User: The target is a glyoxalase from Xanthomonas.

Target sequence: MPPGKQLQRTNAISVALNVDDNLEAERVYAALADGGQGQLPIAATFWAERFGVCTDRFGVQWLVNSRYRSP

Starting nanobody: QVQLVESGGGLVQPGRSLRLSCAASGYTFGFLSEAWYRQAPGKQRELVASIILGDMIFYADSVKGRFTISRDNGKNTVYLQMNSLKPEDTAVYYCNVNFNEYWGQGTQVTVSS

Structure prediction before any mutation:
Amino acid sequence: MPPGKQLQRTNAISVALNVDDNLEAERVYAALADGGQGQLPIAATFWAERFGVCTDRFGVQWLVNSRYRSP
Amino acid sequence: QVQLVESGGGLVQPGRSLRLSCAASGYTFGFLSEAWYRQAPGKQRELVASIILGDMIFYADSVKGRFTISRDNGKNTVYLQMNSLKPEDTAVYYCNVNFNEYWGQGTQVTVSS
């Protein structure tokens, strides 16, 4: 990647990815964010045991979740 | 090109109501996140209300029962209805979409006698 070039996210593509295991969700998030940009660091949220948002090095947004919580 | 335009702020007396609007262009609501944040002078920005993935709604404890977030997909607009306003609600209110990616310019809400 040339120096000074910033990653540009495509507005047409966001991909949702469910990974039930919390540790595996964290590992997958880290792999997708590598060379890209973390947007919402993967963590526990009120709606999922793990949820994170990143943009990969190709500009694709990923929403990575583990198990959703019951209301 | 995503643009967010907030409106509806102003100066009001305690106990009154305001409705904030966030109109979007270049972004479709209802799939990702829509949120209102606020920042008072000298304080960190805090989440007020959010709609997550189209239907999971969260409110900060300090506003539950008084504020309501809603979405009108036909107008591509998200609202924050603020009832029973208190001086501690005084802040700049920001519209945010897509999990912290896009922010509006902010609209000032001042609650004072």

All structures and binding effects here are computed estimates, untested by experiment.

The first candidate carries p.Phe99Leu and p.Glu101Leu in CDR3, numbering each chain sequentially. Phe99 packs against the target's Phe51, Val53 and Leu63 and makes a backbone hydrogen bond to its Gln39, while Glu101 forms a salt bridge with its Arg9. How would this candidate fare?

Reply: Likely worse than the starting design, which remains the incumbent. No reliable pose emerges. Losing the aromatic ring, the charge pair or both could be responsible.

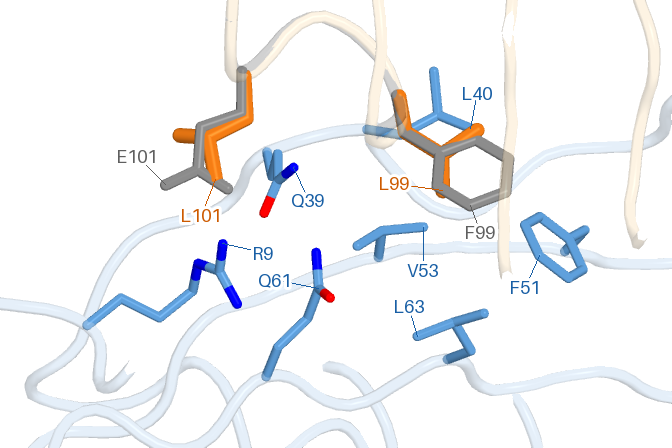
Mutations p.Phe99Leu and p.Glu101Leu overlaid on the earlier pose, with old side chains gray, new ones orange and target residues, including Arg9, Phe51 and Leu63, blue. Dashes in these pictures mark polar contacts in a single prediction; the text follows the consensus of the predictions, so the two can differ.

User: Asn100 in CDR3 only grazes the target's Gln39 and Leu40. Is p.Asn100Gln likely to make the binder stickier?

Reply: No, likely about the same, so the incumbent stays. Gln100 just brushes target Leu40, suggesting that neither amide contributes much here.

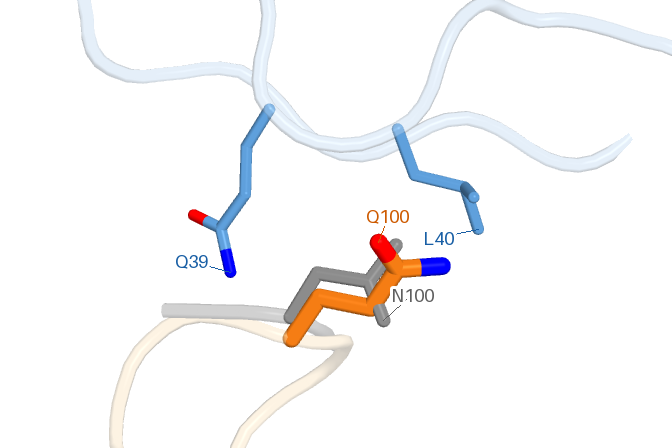
Mutation p.Asn100Gln beside target Gln39 and Leu40.

User: Phe58 in CDR2 rests against Phe46 in a target loop. How does p.Phe58Tyr change affinity?

Reply: It probably raises it, and this candidate becomes the incumbent. Tyr58 still meets target Phe46, and binder Ile52 now packs there too. Tyrosine keeps the ring and adds a hydroxyl, which may suit a partly exposed position.

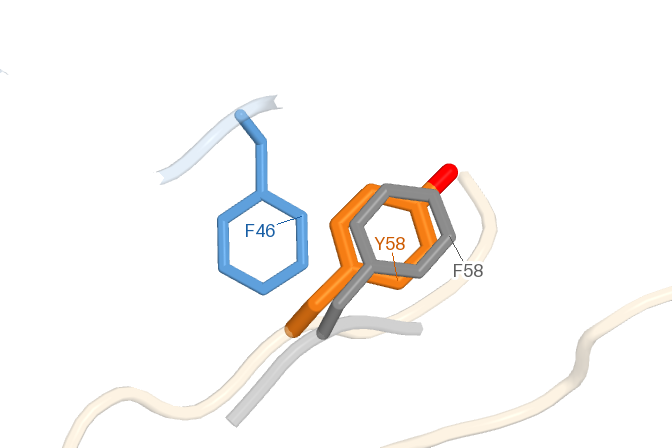
Mutation p.Phe58Tyr beside target Phe46.

User: In CDR2, Ile52 contacts the target's Phe46 and Trp47, while Ile57 hardly reaches that Phe46. What's the likely effect of p.Ile52Leu with p.Ile57Gln?

Reply: Likely a loss in binding, so neither is kept. The binder cannot be placed with confidence. Altered branching at 52 might fit the target's rings less well, but the polar residue at 57 could also matter.

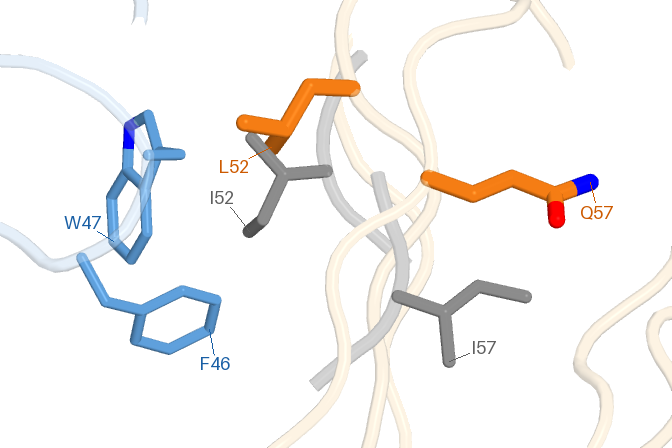
Mutations p.Ile52Leu and p.Ile57Gln with target Phe46 and Trp47.

User: Leu53 in CDR2 lies against target Tyr68. Asn98 in CDR3 hydrogen-bonds to target Gln61 and, through its backbone, to target Gln39. Were the binder to carry p.Leu53Arg and p.Asn98Gly, how would it fare?

Reply: Likely far worse than the incumbent, with no dependable pose. Arginine brings charge to a largely hydrophobic patch, while glycine removes an amide and loosens the backbone. Either could account for the drop.

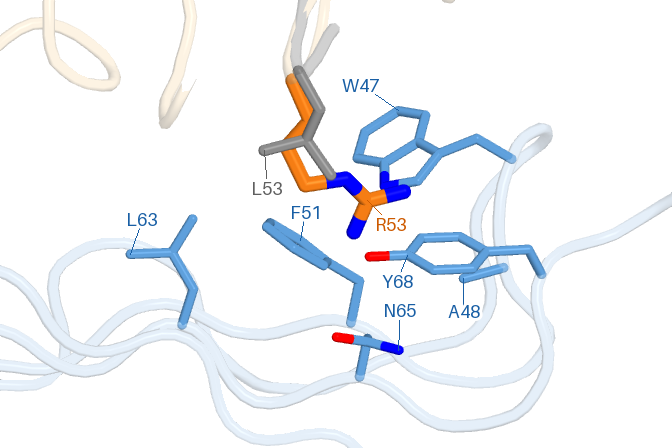
Mutation p.Leu53Arg among target Trp47, Phe51, Leu63 and Tyr68.

User: Is p.Ile52Phe alone, where the binder's isoleucine meets target Phe46 and Trp47, likely to make it stickier?

Reply: No, likely less sticky, so Ile52 stays. The new contacts are uncertain, but a rigid phenyl ring may be too bulky for this spot, even with aromatic neighbors.

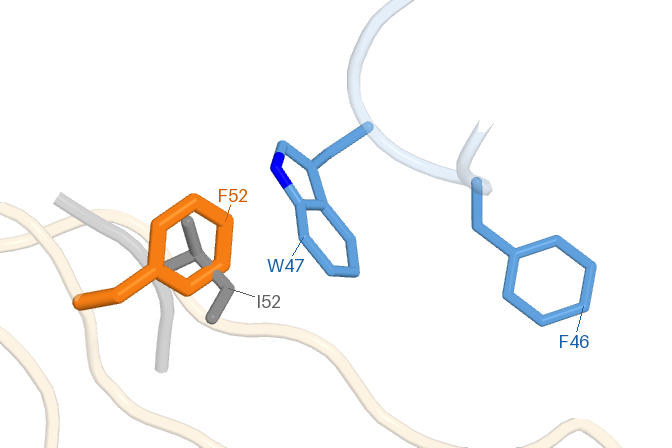
Mutation p.Ile52Phe beside target Phe46 and Trp47.

User: Met56 in CDR2 packs against target Trp47 and Tyr68, and its neighbor Ile57 skims target Phe46. How do p.Met56Trp and p.Ile57Phe change affinity?

Reply: They probably raise it greatly, and both enter the incumbent. Trp56 spreads across the target's Phe46, Trp47, Tyr68 and Pro71 and hydrogen-bonds to the backbone of its Arg69. Binder Leu53 gains contact with target Phe51, while binder Ile52 loses target Phe46. Phe57 remains peripheral, so the broad indole bridging the target's loops is the likelier cause, though the mutations are not tested separately.

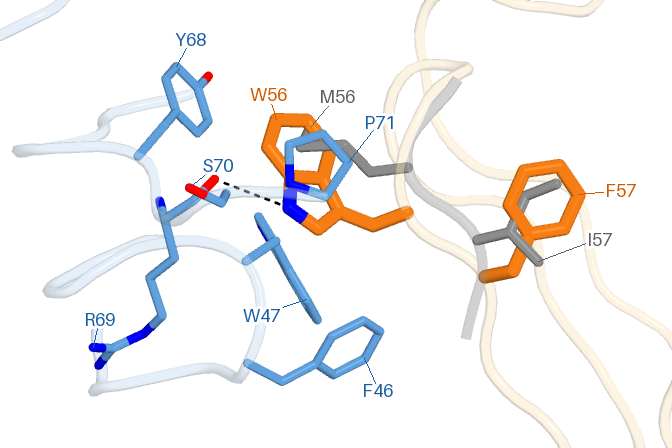
Mutations p.Met56Trp and p.Ile57Phe with target Phe46, Trp47, Tyr68, Arg69 and Pro71.

User: Binder Leu53 now touches both Phe51 and Tyr68 of the target. What's the likely effect of p.Leu53Ile?

Reply: Likely a loss in binding, so leucine stays. Ile53 reaches the same residues, and the contacts do not explain the difference. Branching nearer the backbone may subtly worsen the fit.

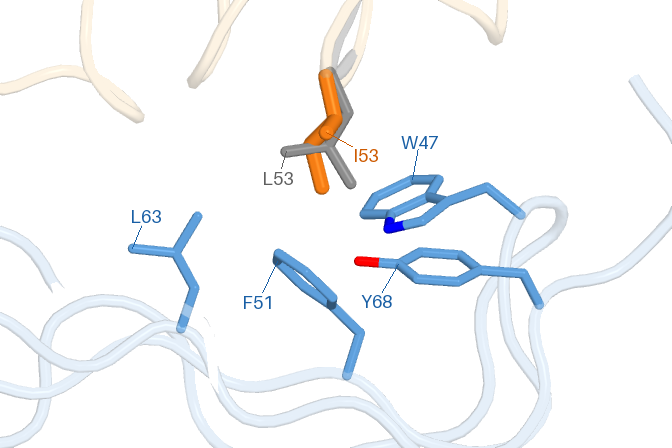
Mutation p.Leu53Ile among target Trp47, Phe51, Leu63 and Tyr68.

User: Take that same Leu53, along with binder Phe57, which only brushes target Phe46. How would a candidate with p.Leu53Pro and p.Phe57Leu fare?

Reply: Likely far worse than the incumbent, and its placement is unresolved. Proline could distort CDR2 and forfeit leucine's packing, although a contribution from position 57 cannot be excluded.

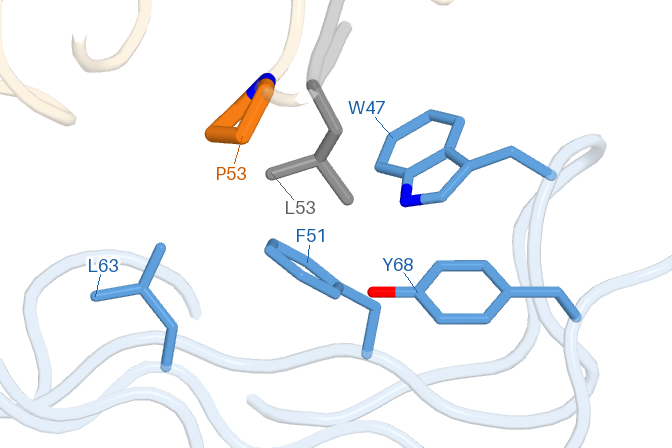
Mutation p.Leu53Pro among target Trp47, Phe51, Leu63 and Tyr68.

User: Binder Ile52 now leans on target Trp47, with binder Phe57 still at the fringe of target Phe46. Are p.Ile52Tyr and p.Phe57Trp likely to make the binder stickier?

Reply: No, likely much less sticky, and both are dropped. Tyr52 contacts target Phe46 and Trp47, and Trp57 stays marginal, but binder Trp56 loses its hydrogen bond to the target's Arg69 backbone. The added bulk may nudge Trp56 out of position, so a new contact can come at a neighbor's expense.

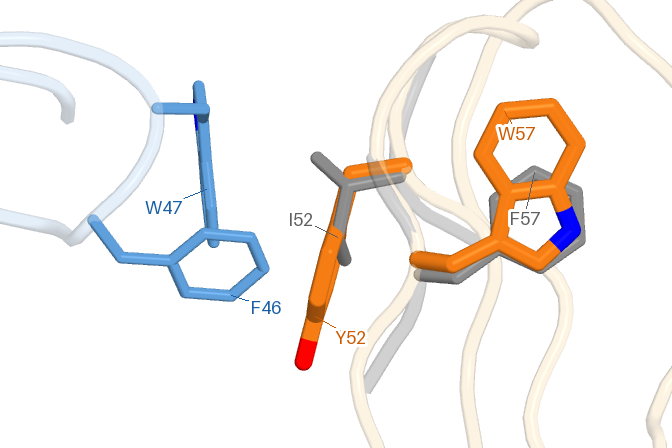
Mutations p.Ile52Tyr and p.Phe57Trp with target Phe46 and Trp47.

User: Binder Tyr58 sits against target Phe46. Binder Phe99 covers the target's Phe51, Val53 and Leu63, with a backbone hydrogen bond to its Gln39. How do p.Tyr58Met and p.Phe99Ile change affinity?

Reply: They probably lower it sharply, so the incumbent stands. There is no trustworthy pose. Both candidates with an aliphatic residue at 99 lose ground, hinting that the target's strands prefer a flat ring, but each carries a second mutation.

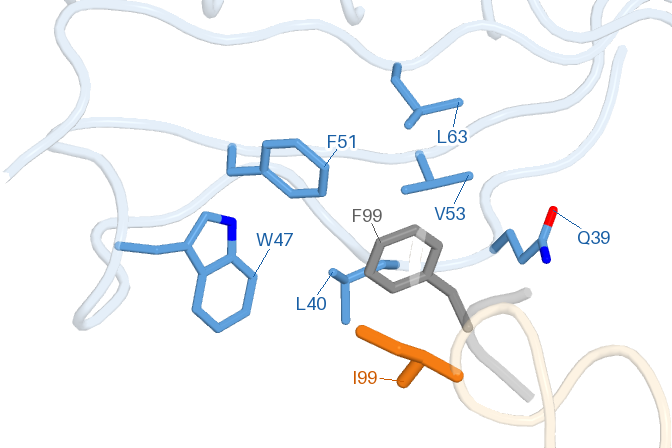
Mutation p.Phe99Ile overlaid on the earlier pose, with target Gln39, Phe51, Val53 and Leu63.

User: In CDR3, Glu101 packs against target Arg9 and forms a salt bridge with it, while Tyr102 hydrogen-bonds to the same arginine. What's the likely effect of p.Glu101Gln with p.Tyr102Asn?

Reply: Likely a gain in binding, making this the incumbent. Gln101 packs against target Gln39 and hydrogen-bonds to it, while Asn102 has no lasting contact. The links to Arg9 may be worth little, as is common for exposed polar pairs competing with water. Which mutation helps is unclear.

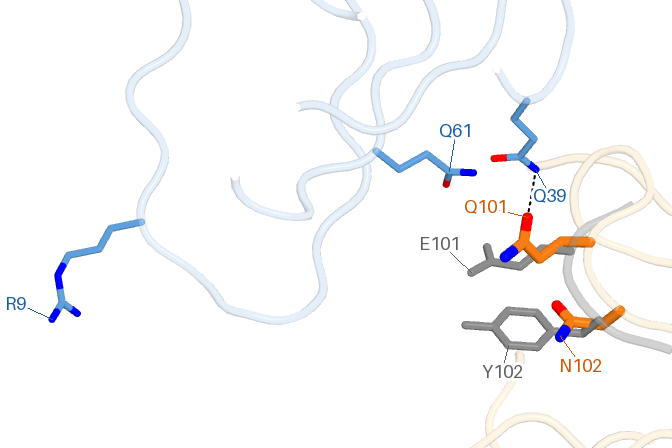
Mutations p.Glu101Gln and p.Tyr102Asn with target Arg9, Gln39 and Gln61.

User: Binder Trp56 spans the target's Phe46, Trp47, Tyr68 and Pro71 and bonds to its Arg69 backbone. Were the binder to carry p.Trp56His, how would it fare?

Reply: Likely far worse than the incumbent. His56 keeps the hydrogen bond and most partners but loses target Tyr68, and the pose shifts. Binder Leu53 leaves target Phe51, and binder Asn98 loses its bonds to target Gln39 and Gln61. Binder Leu32 picks up target Phe51, and binder Phe99 gains a backbone bond to target Gln61, apparently without compensating. The smaller ring seems unable to hold the binder in place.

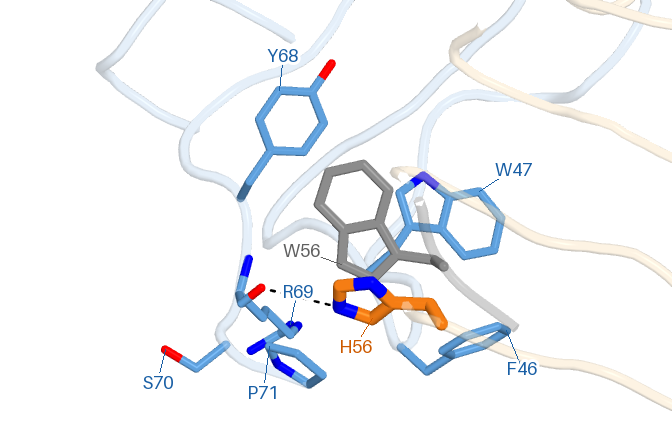
Mutation p.Trp56His among target Phe46, Trp47, Tyr68, Arg69 and Pro71.

User: Consider that same Trp56 with binder Gln101, which contacts and hydrogen-bonds to target Gln39. Are p.Trp56Tyr and p.Gln101Ala likely to make the binder stickier?

Reply: No, likely about unchanged, so neither is adopted. Tyr56 reproduces tryptophan's contacts, including target Tyr68 and the Arg69 backbone, while Ala101 scarcely reaches target Gln39. Tyrosine appears large enough and the glutamine dispensable, unless opposing effects cancel.

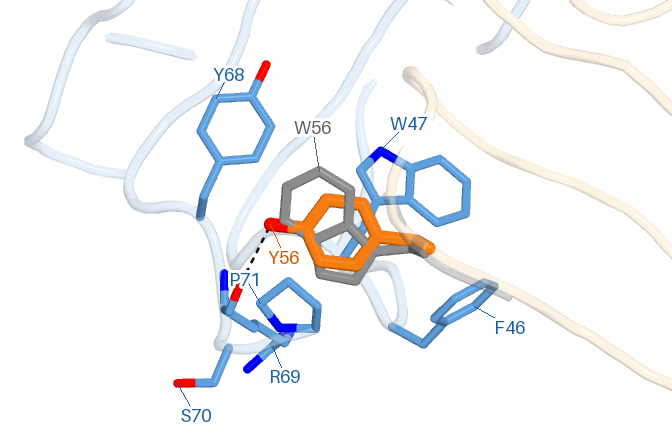
Mutation p.Trp56Tyr among target Phe46, Trp47, Tyr68, Arg69 and Pro71.

User: In CDR2, Ile52 rests on target Trp47 and Asp55 grazes target Pro71. How do p.Ile52Thr and p.Asp55Thr change affinity?

Reply: They probably lower it substantially, and the incumbent remains. No convincing pose is found. Threonine at 52 may offer too little hydrophobic surface, or replacing Asp55 may disturb the CDR2 turn.

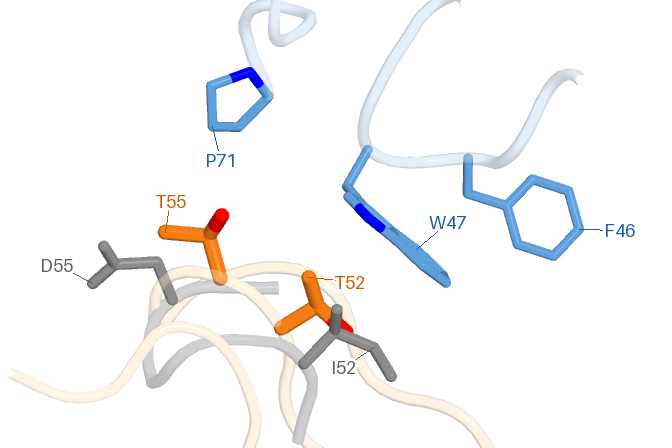
Mutations p.Ile52Thr and p.Asp55Thr with target Phe46, Trp47 and Pro71.

User: Binder Asn98 hydrogen-bonds to target Gln61 and, by its backbone, to target Gln39. What's the likely effect of p.Asn98Asp?

Reply: Likely a large loss in binding, so asparagine stays. The pose is too uncertain to assign contacts. Aspartate has nearly the same shape but is charged and lacks a side-chain hydrogen-bond donor, suggesting that the neutral amide matters.

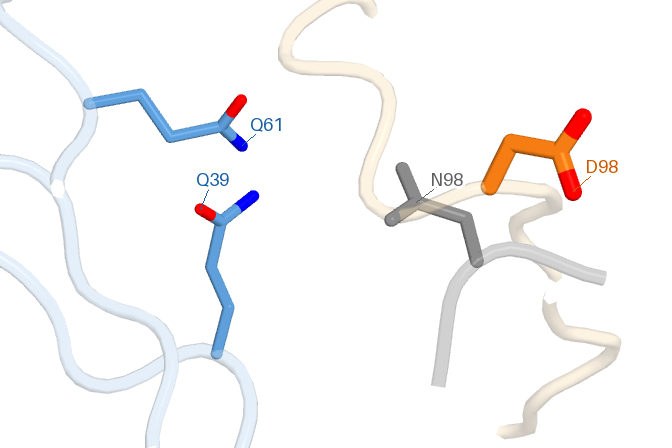
Mutation p.Asn98Asp beside target Gln39 and Gln61.

User: Which design comes out best overall?

Reply: The one carrying p.Met56Trp, p.Ile57Phe, p.Phe58Tyr, p.Glu101Gln and p.Tyr102Asn. It is predicted to bind far better than the start, with moderate confidence in the modeled interface.

Final sequence: QVQLVESGGGLVQPGRSLRLSCAASGYTFGFLSEAWYRQAPGKQRELVASIILGDWFYYADSVKGRFTISRDNGKNTVYLQMNSLKPEDTAVYYCNVNFNQNWGQGTQVTVSS

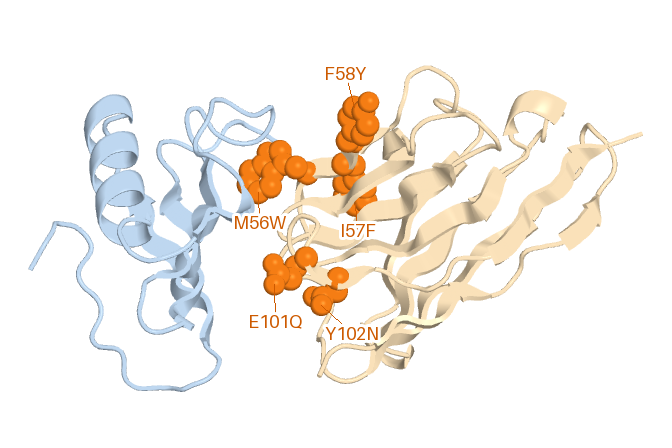
The final complex, with the target pale blue, the binder pale orange and the mutated side chains as orange spheres.

User: What does this target want from a binder?

Reply: In CDR2, the predictions favor a large aromatic at 56, tryptophan or probably tyrosine, that covers the target's Phe46, Trp47, Tyr68 and Pro71 and hydrogen-bonds to its Arg69 backbone. Around it, they favor isoleucine at 52 against target Trp47, leucine at 53 against target Phe51 and Tyr68, and tyrosine at 58 against target Phe46.

In CDR3, they favor neutral Asn98 beside target Gln39 and Gln61 and, less certainly, Phe99 over target Phe51, Val53 and Leu63. Binder positions 100 to 102 look more forgiving, and the salt bridge to target Arg9 seems unnecessary.

They disfavor a smaller ring at 56, negative charge at 98, bulky rings at 52 and even a change of branching at 53. Hydrophobic character alone appears insufficient here without a matching shape.